A nanobody against a charged helical face of CutA

How do you hold a protein surface that is crowded with charge? Our target is bacterial CutA, the divalent-cation tolerance protein, and the site is mostly helical, with acids and bases surrounding a few hydrophobic side chains. A binder has to cover those while replacing the hydrogen bonds that their polar neighbors make with water.

The target sequence: MSEHYVLFITTGSKEEADKISRGLVEDKLAFCVNAIPGIQSTYYWEGKIHVDEEFLLIVKTRKDRYDALETWVKINHSYEVPEIIALPIEQGLPAYLSGIDDWVTKKE

The starting nanobody: EVQLVESGGGQVETGGSLRLSCQASGSPLSDYVMAWFRQRPGKEREFVATINKDGDIPTYGSSVKGRFTISRDNAKSTVYLQMNSLKPEDTAVYYCYADLGLYSSWGQGTQVTVSS

A model of the two together, with the target as the first chain:
């Protein structure tokens, strides 16, 4: 059973991407967040196909932080239903996975 | 739909303690991830703490870690926030928040004032 998650979160602006990335790491809900600008999102909404330019956040954390992370993002995201999906990390460099554990479980 | 009512706010001197309660009604508390947020004067709402459905995995914001403790008693439909070693910067309206995925609910807030 995987103890670590990689999450994908999309945002509509650089300002929001920066806010969410910084907040998740500062509050120890995530170890690392990569922000990828300039993604093209194609989706169906309200009877039409939409195409927008967005940011993709790739978030690394522990499985047991998911509930808190989801709650935090819902409050701090401008979208009412933000894209938040998670995949288990099946394998990773042991030192990197340990870094995730150390940061998100770290006391003050 | 769940309804949340906070209580336990008030005035306390620096270094003091308060215990906030959040009473839930309308749905079983065990269905929800529960959280506390606060809003300091002139600031945006700030994350304080969460507690998972089972009550065994708390998470804290960096400004309160080590001083505040979140807990829940699902049988009494209540979530608590024990606040120790209070500082003037902890002065805020504290809000209880319930998360059920697509649905969520806020309490009305309770004022905490920490005097120097």
């Amino acid at each position: 059973m995987s103890e670590h998650y990689v999450l994908f979160i999309t945002t509509g602006s650089k300002e929001e991407a920066d806010k969410i990335s910084r907040g998740l790491v500062e509050d120890k809900l995530a170890f690392c967040v990569n922000a990828i600008p300039g993604i093209q999102s194609t989706y169906y909404w309200e009877g039409k196909i939409h195409v927008d330019e967005e940011f993709l956040l790739i978030v690394k954390t522990r499985k047991d932080r998911y509930d808190a992370l989801e709650t935090w993002v819902k409050i701090n995201h401008s979208y009412e239903v933000p894209e938040i999906i998670a995949l288990p990390i099946e394998q990773g460099l042991p030192a990197y996975l340990s870094g995730i554990d150390d940061w998100v479980t770290k006391k003050e | 739909e769940v309804q949340l009512v906070e209580s336990g706010g008030g005035q306390v001197e620096t270094g003091g303690s308060l215990r906030l309660s959040c009473q839930a009604s309308g749905s079983p508390l065990s269905d929800y991830v529960m959280a506390w947020f606060r809003q300091r004067p002139g600031k945006e709402r700030e994350f304080v703490a969460t507690i998972n459905k089972d009550g065994d995995i708390p998470t804290y914001g960096s400004s309160v870690k080590g001083r505040f403790t979140i807990s829940r008693d699902n049988a009494k439909s209540t979530v608590y926030l024990q606040m120790n070693s209070l500082k003037p910067e902890d002065t805020a309206v504290y809000y209880c928040y319930a998360d059920l995925g697509l649905y969520s609910s806020w309490g009305q807030g309770t004022q905490v004032t920490v005097s120097s």

Numbering runs sequentially along each chain and follows no antibody scheme. Nothing here is measured: we judge binding from predicted structures of the complex and computed assessments of their interfaces.

In the starting model, the binder's F37, Y97 and W106 gather around target I75, and its F47 lies against target D27 and W72. Binder E44 pairs with target K19, and binder D99 with target K74. At each step, a script mutates the best design so far, which we call the parent.

Step 1. With V33->T, D99->S and G101->V, the binder may well bind far less avidly. In the parent, V33 of CDR1 rests on target D67. In CDR3, D99 hydrogen-bonds to target T71 and pairs with K74, which also bonds to the G101 backbone. Serine gives up that salt bridge, a plausible cost, but the variant has no reliable pose from which to read new contacts. We keep the parent.

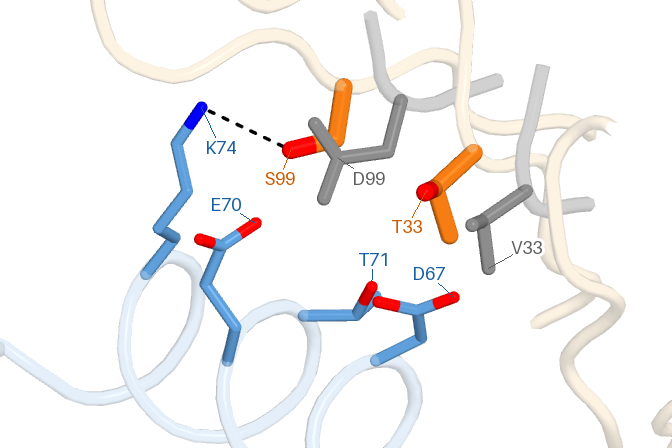
D99->S and V33->T beside target D67, E70, T71 and K74, with old side chains gray, new ones orange and target residues blue. Dashes in these pictures mark polar contacts in a single prediction; the description keeps to bonds found in a majority of the models.

Step 2. One would expect the Y103->S, S104->I variant to bind more weakly than the parent. Both positions are in CDR3, where Y103 only grazes target K74 and S104 has no lasting contact. The variant cannot be placed confidently, and such sparse contacts do not explain the loss. The parent stays.

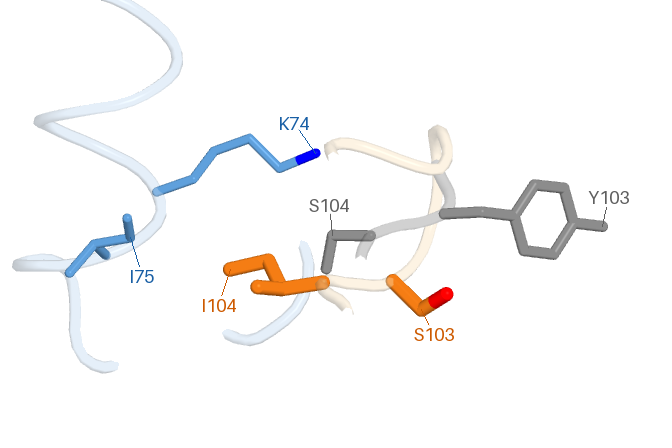
S104->I and Y103->S near target K74 and I75.

Step 3. With I57->R, L102->I and Y103->V, the predicted hold on the target loosens greatly. I57 in CDR2 lies against target D64, while the two CDR3 residues just brush K74. Arginine could in principle pair with D64, but target R65 is next door, and no dependable pose emerges to show a pairing. We discard all three.

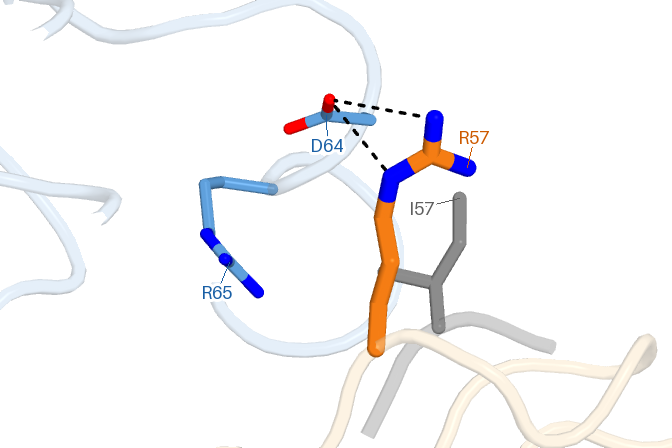
I57->R beside target D64 and R65.

Step 4. If we apply N52->D and G101->H, predicted binding goes down. N52 in CDR2 lightly touches target D67, so aspartate might set acid against acid. G101 bonds to target K74 through its backbone, which histidine could still do. With the variant's placement uncertain, we cannot apportion the loss, and the parent stands.

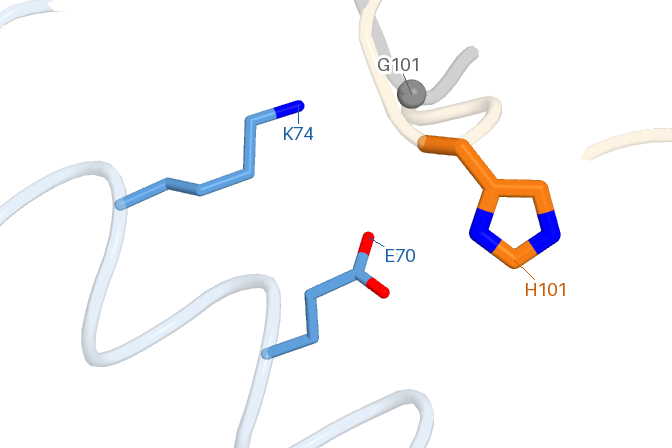
G101->H near target E70 and K74.

Step 5. For T59->S with Y97->N, predicted affinity falls far below the parent's. T59 in CDR2 sits against target L29 and A68, and Y97 in CDR3 covers T71 and I75. Both replacements offer less nonpolar surface, which may leave two hydrophobic patches poorly covered, though no trustworthy pose confirms it. Neither is kept.

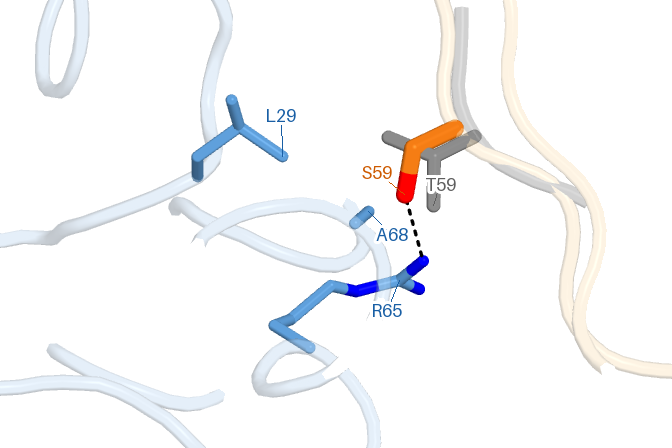
T59->S beside target L29, R65 and A68.

Step 6. With T50->S, I57->L and L102->F, the binder may well bind much less avidly. T50 in CDR2 loses the methyl group it can offer target A68, position 57 changes shape beside D64, and a ring arrives at the fringe near K74. These look like mild substitutions, yet the model no longer settles on a pose. We stay with the parent.

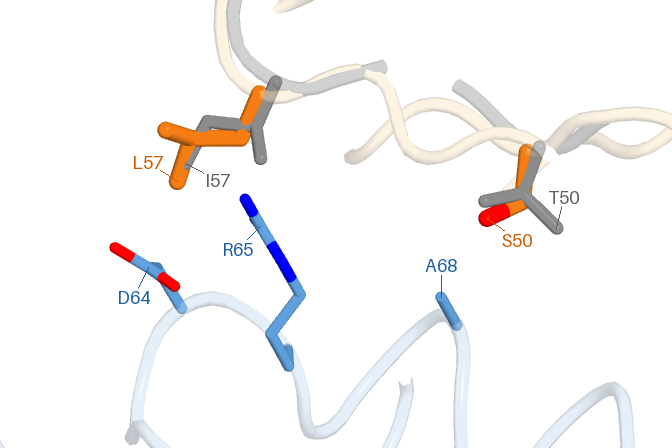
I57->L and T50->S near target D64, R65 and A68.

Step 7. One would expect the Y97->M, Y103->P variant to bind far more weakly. Methionine replaces the ring over target T71 and I75 with a flexible chain that is still hydrophobic. Proline removes a backbone NH and may distort CDR3, however little Y103 touches the target. The new contacts are unresolved, and we drop both.

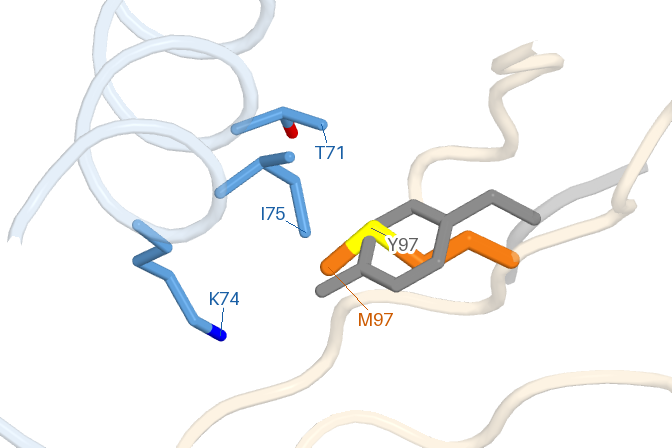
Y97->M beside target T71, K74 and I75.

Step 8. With T50->M and G101->E, the modelled hold loosens. Methionine may be too long for the space that T50 fills against target A68. Glutamate, at a position whose backbone bonds to target K74, could be drawn to that lysine or repelled by E70. The pose is too uncertain to say, and the parent remains.

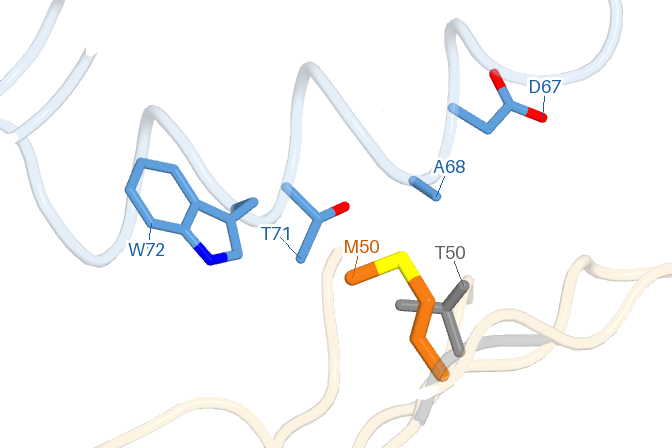
T50->M among target D67, A68, T71 and W72.

Step 9. If we apply V33->L, D99->V and Y103->H, expected binding drops sharply. Leucine adds bulk against target D67, and histidine alters a marginal contact with K74. Valine can reproduce neither the hydrogen bond from D99 to target T71 nor its salt bridge to K74, making it a natural suspect, although we have no reliable pose. The set is discarded.

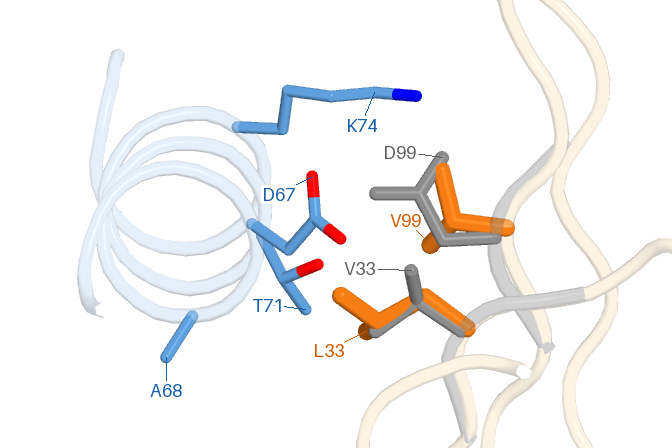
D99->V and V33->L laid onto the parent's pose, with target D67, A68, T71 and K74.

Step 10. For I57->V with G101->A, computed affinity is greatly diminished. We remove one carbon from the side chain touching target D64, and add one where the CDR3 backbone meets K74. Those contacts hardly explain so large an effect, and the variant has no convincing placement. The parent is unchanged.

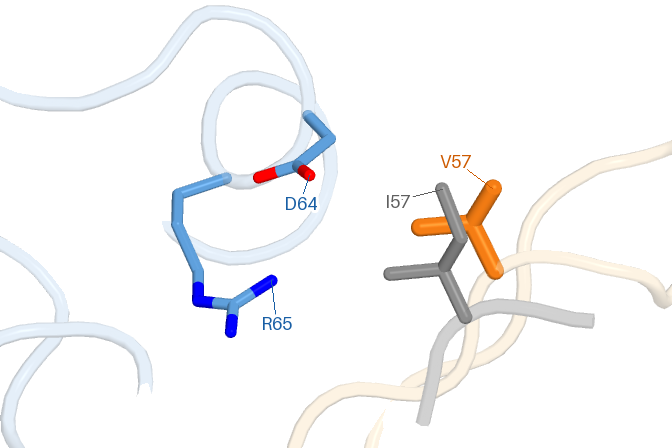
I57->V next to target D64 and R65.

Step 11. With T59->K and D99->T, the binder may well bind far less avidly. Lysine brings a positive charge to the contact with target L29 and A68, close to R65, while threonine gives up the salt bridge to K74. Either could be costly, but without a dependable pose that is inference. We keep neither.

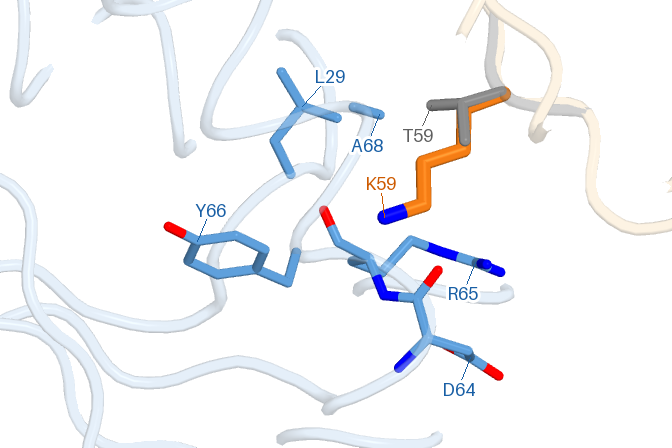
T59->K laid onto the parent's pose, with target L29, D64, R65, Y66 and A68.

Step 12. One would expect the I57->R, T59->L, G101->A variant to bind much more weakly. Leucine might suit target L29 and A68, but its side chain cannot hydrogen-bond. Its companions, near target D64 and K74, have each appeared in a losing set already, so we learn little about leucine itself. The pose is again uncertain, and the parent stays.

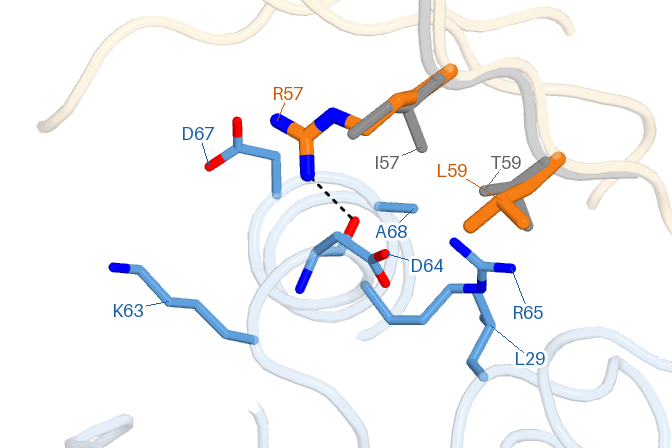
T59->L and I57->R among target L29, K63, D64, R65, D67 and A68.

Step 13. With T59->H and Y97->L, the predicted hold tightens greatly. H59 keeps threonine's contacts with target L29 and A68, adds packing against K28 and R65, and hydrogen-bonds to R65 and the backbones of D27 and K28. L97 keeps target I75 but lets go of T71, and binder S62 gains a further bond to target D27. A ring that both packs and hydrogen-bonds seems well suited to this mixed surface, though the two mutations share the credit. This becomes the parent.

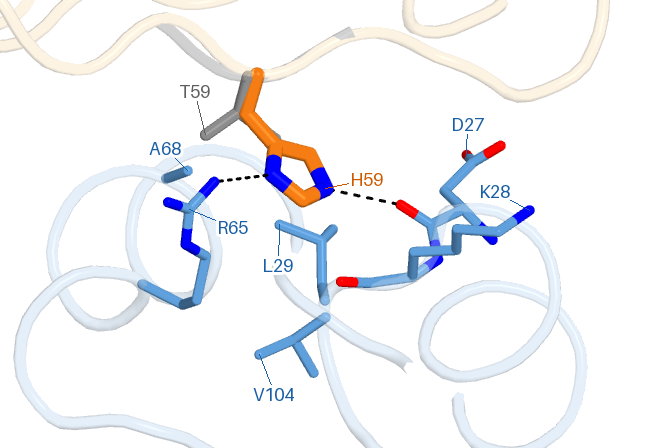
T59->H among target D27, K28, L29, R65, A68 and V104.

Step 14. If we apply V33->M and G101->S, predicted binding goes far down. M33 still rests on target D67, and S101 retains the backbone bond to K74. The visible loss lies elsewhere, in the bond that binder S62 has just gained to target D27. The binder may sit slightly differently, but the contacts explain little of the drop. We keep the parent from step 13.

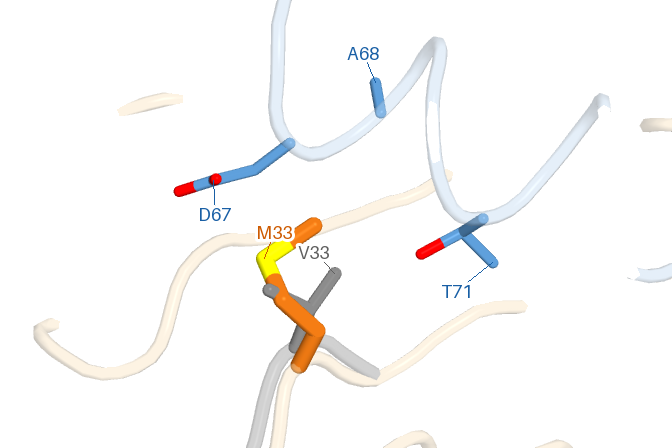
V33->M beside target D67, A68 and T71.

Step 15. For N52->D with S104->K, predicted affinity falls far short of the parent's. In this parent, binder S104 hydrogen-bonds to target K74; lysine trades that for packing on I75 and brings like charges together. D52 still grazes target D67, another like-charged pair. Repulsion may outweigh a new bond from binder S62 to the target E26 backbone. Both mutations go.

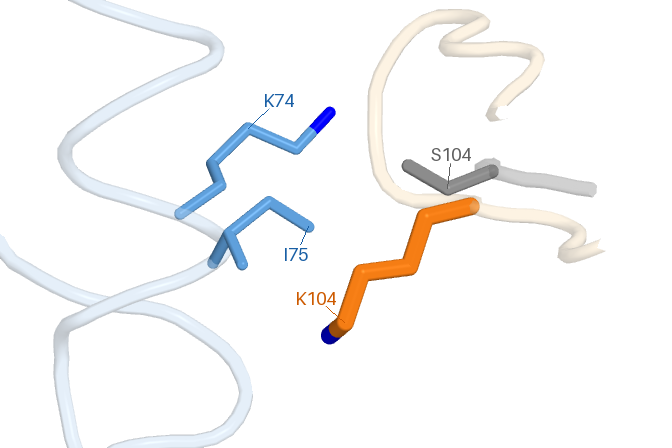
S104->K near target K74 and I75.

Step 16. With T50->V, Y103->W and S104->D, the binder may well bind much less avidly. Valine removes the hydroxyl beside target A68, and tryptophan enlarges a residue that scarcely meets K74. Aspartate might have turned the S104 hydrogen bond with K74 into a salt bridge, but no credible pose shows one. The parent stands.

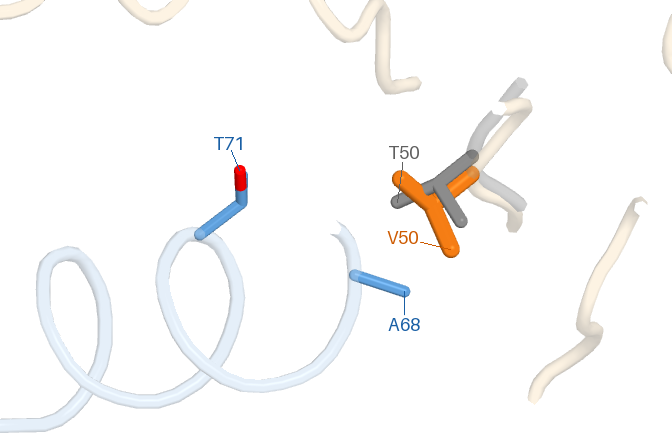
T50->V beside target A68 and T71.

Step 17. One would expect the D99->N, G101->H, S104->I variant to bind more tightly than the parent. D99 pairs with target K74 but sits uncomfortably near E70. Neutral N99 gives up the salt bridge and hydrogen-bonds to E70, T71 and K74 together, probably because an amide both donates and accepts. H101 keeps the backbone bond to K74, and I104 exchanges serine's hydrogen bond for packing on K74 and I75. Binder T50 also reaches target T71, and S62 the E26 backbone. Notice that G101->H and S104->I both belonged to losing sets earlier, so context seems to matter. We carry all three forward.

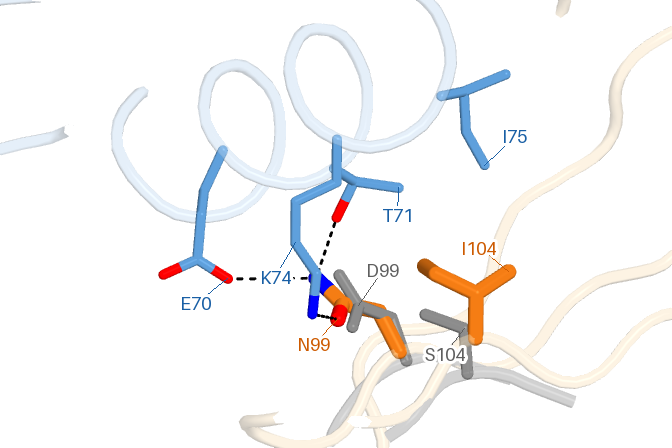
D99->N and S104->I beside target E70, T71, K74 and I75.

Step 18. With L100->D and Y103->S, the modelled hold tightens. Position 100 has no stable target contact before or after, and position 103 still only skims K74. The change is in their CDR3 neighbors: H101 releases target K74 to pack against and hydrogen-bond with E70, and N99 stops packing on K74 while keeping its hydrogen bonds. Binder S62 loses its bond to target E26. The effect is probably indirect, through the loop's conformation, and Y103->S brought no gain in the company it had in step 2. We keep both.

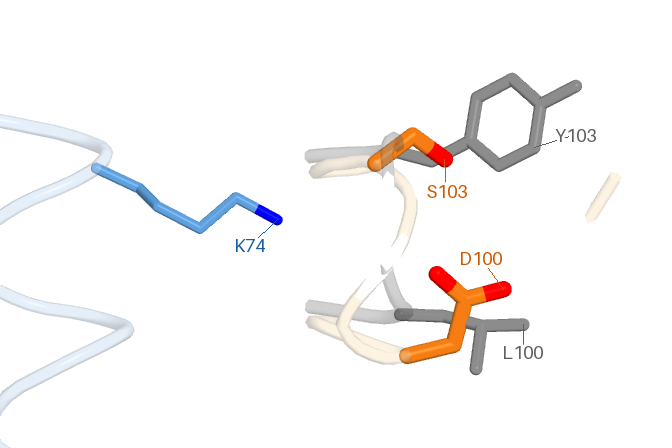
Y103->S and L100->D near target K74.

The best design therefore carries T59->H, Y97->L, D99->N, L100->D, G101->H, Y103->S and S104->I. It is predicted to bind far better than the start, with a confidently modelled interface.

Its sequence: EVQLVESGGGQVETGGSLRLSCQASGSPLSDYVMAWFRQRPGKEREFVATINKDGDIPHYGSSVKGRFTISRDNAKSTVYLQMNSLKPEDTAVYYCLANDHLSISWGQGTQVTVSS

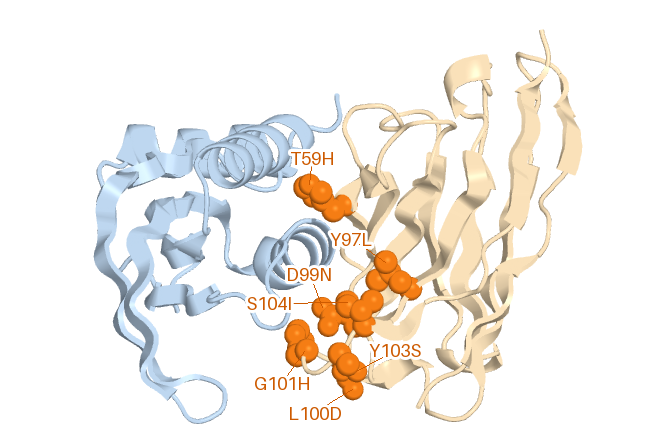
The whole final complex, with the target pale blue, the binder pale orange and the side chains that differ from the start as orange spheres.

So what does this target want? The predictions favor hydrophobic cover for target I75, supplied by binder F37, L97, I104 and W106, with F47 against target W72 and D27. At binder position 59 they favor histidine, which packs on target L29 and A68 while bonding to R65 and the backbone at D27 and K28. Across target E70, T71 and K74 they favor polar groups that can donate and accept hydrogen bonds: an amide at 99, with histidine at 101. Small polar residues at 100 and 103 accompany the best design while hardly touching the target. Around the edge, the framework contributes through E44 to target K19, S62 to D27, and K65 to the K106 backbone.

The predictions argue against like charges facing target D67 or K74, and against side chains at 99 too short or too nonpolar to bridge its three partners. They also favor leaving binder V33, T50, N52 and I57 alone, since every variant that changes them fares worse. But every mutation here comes with companions, so these are preferences among combinations, and each is a hypothesis for an experiment to test.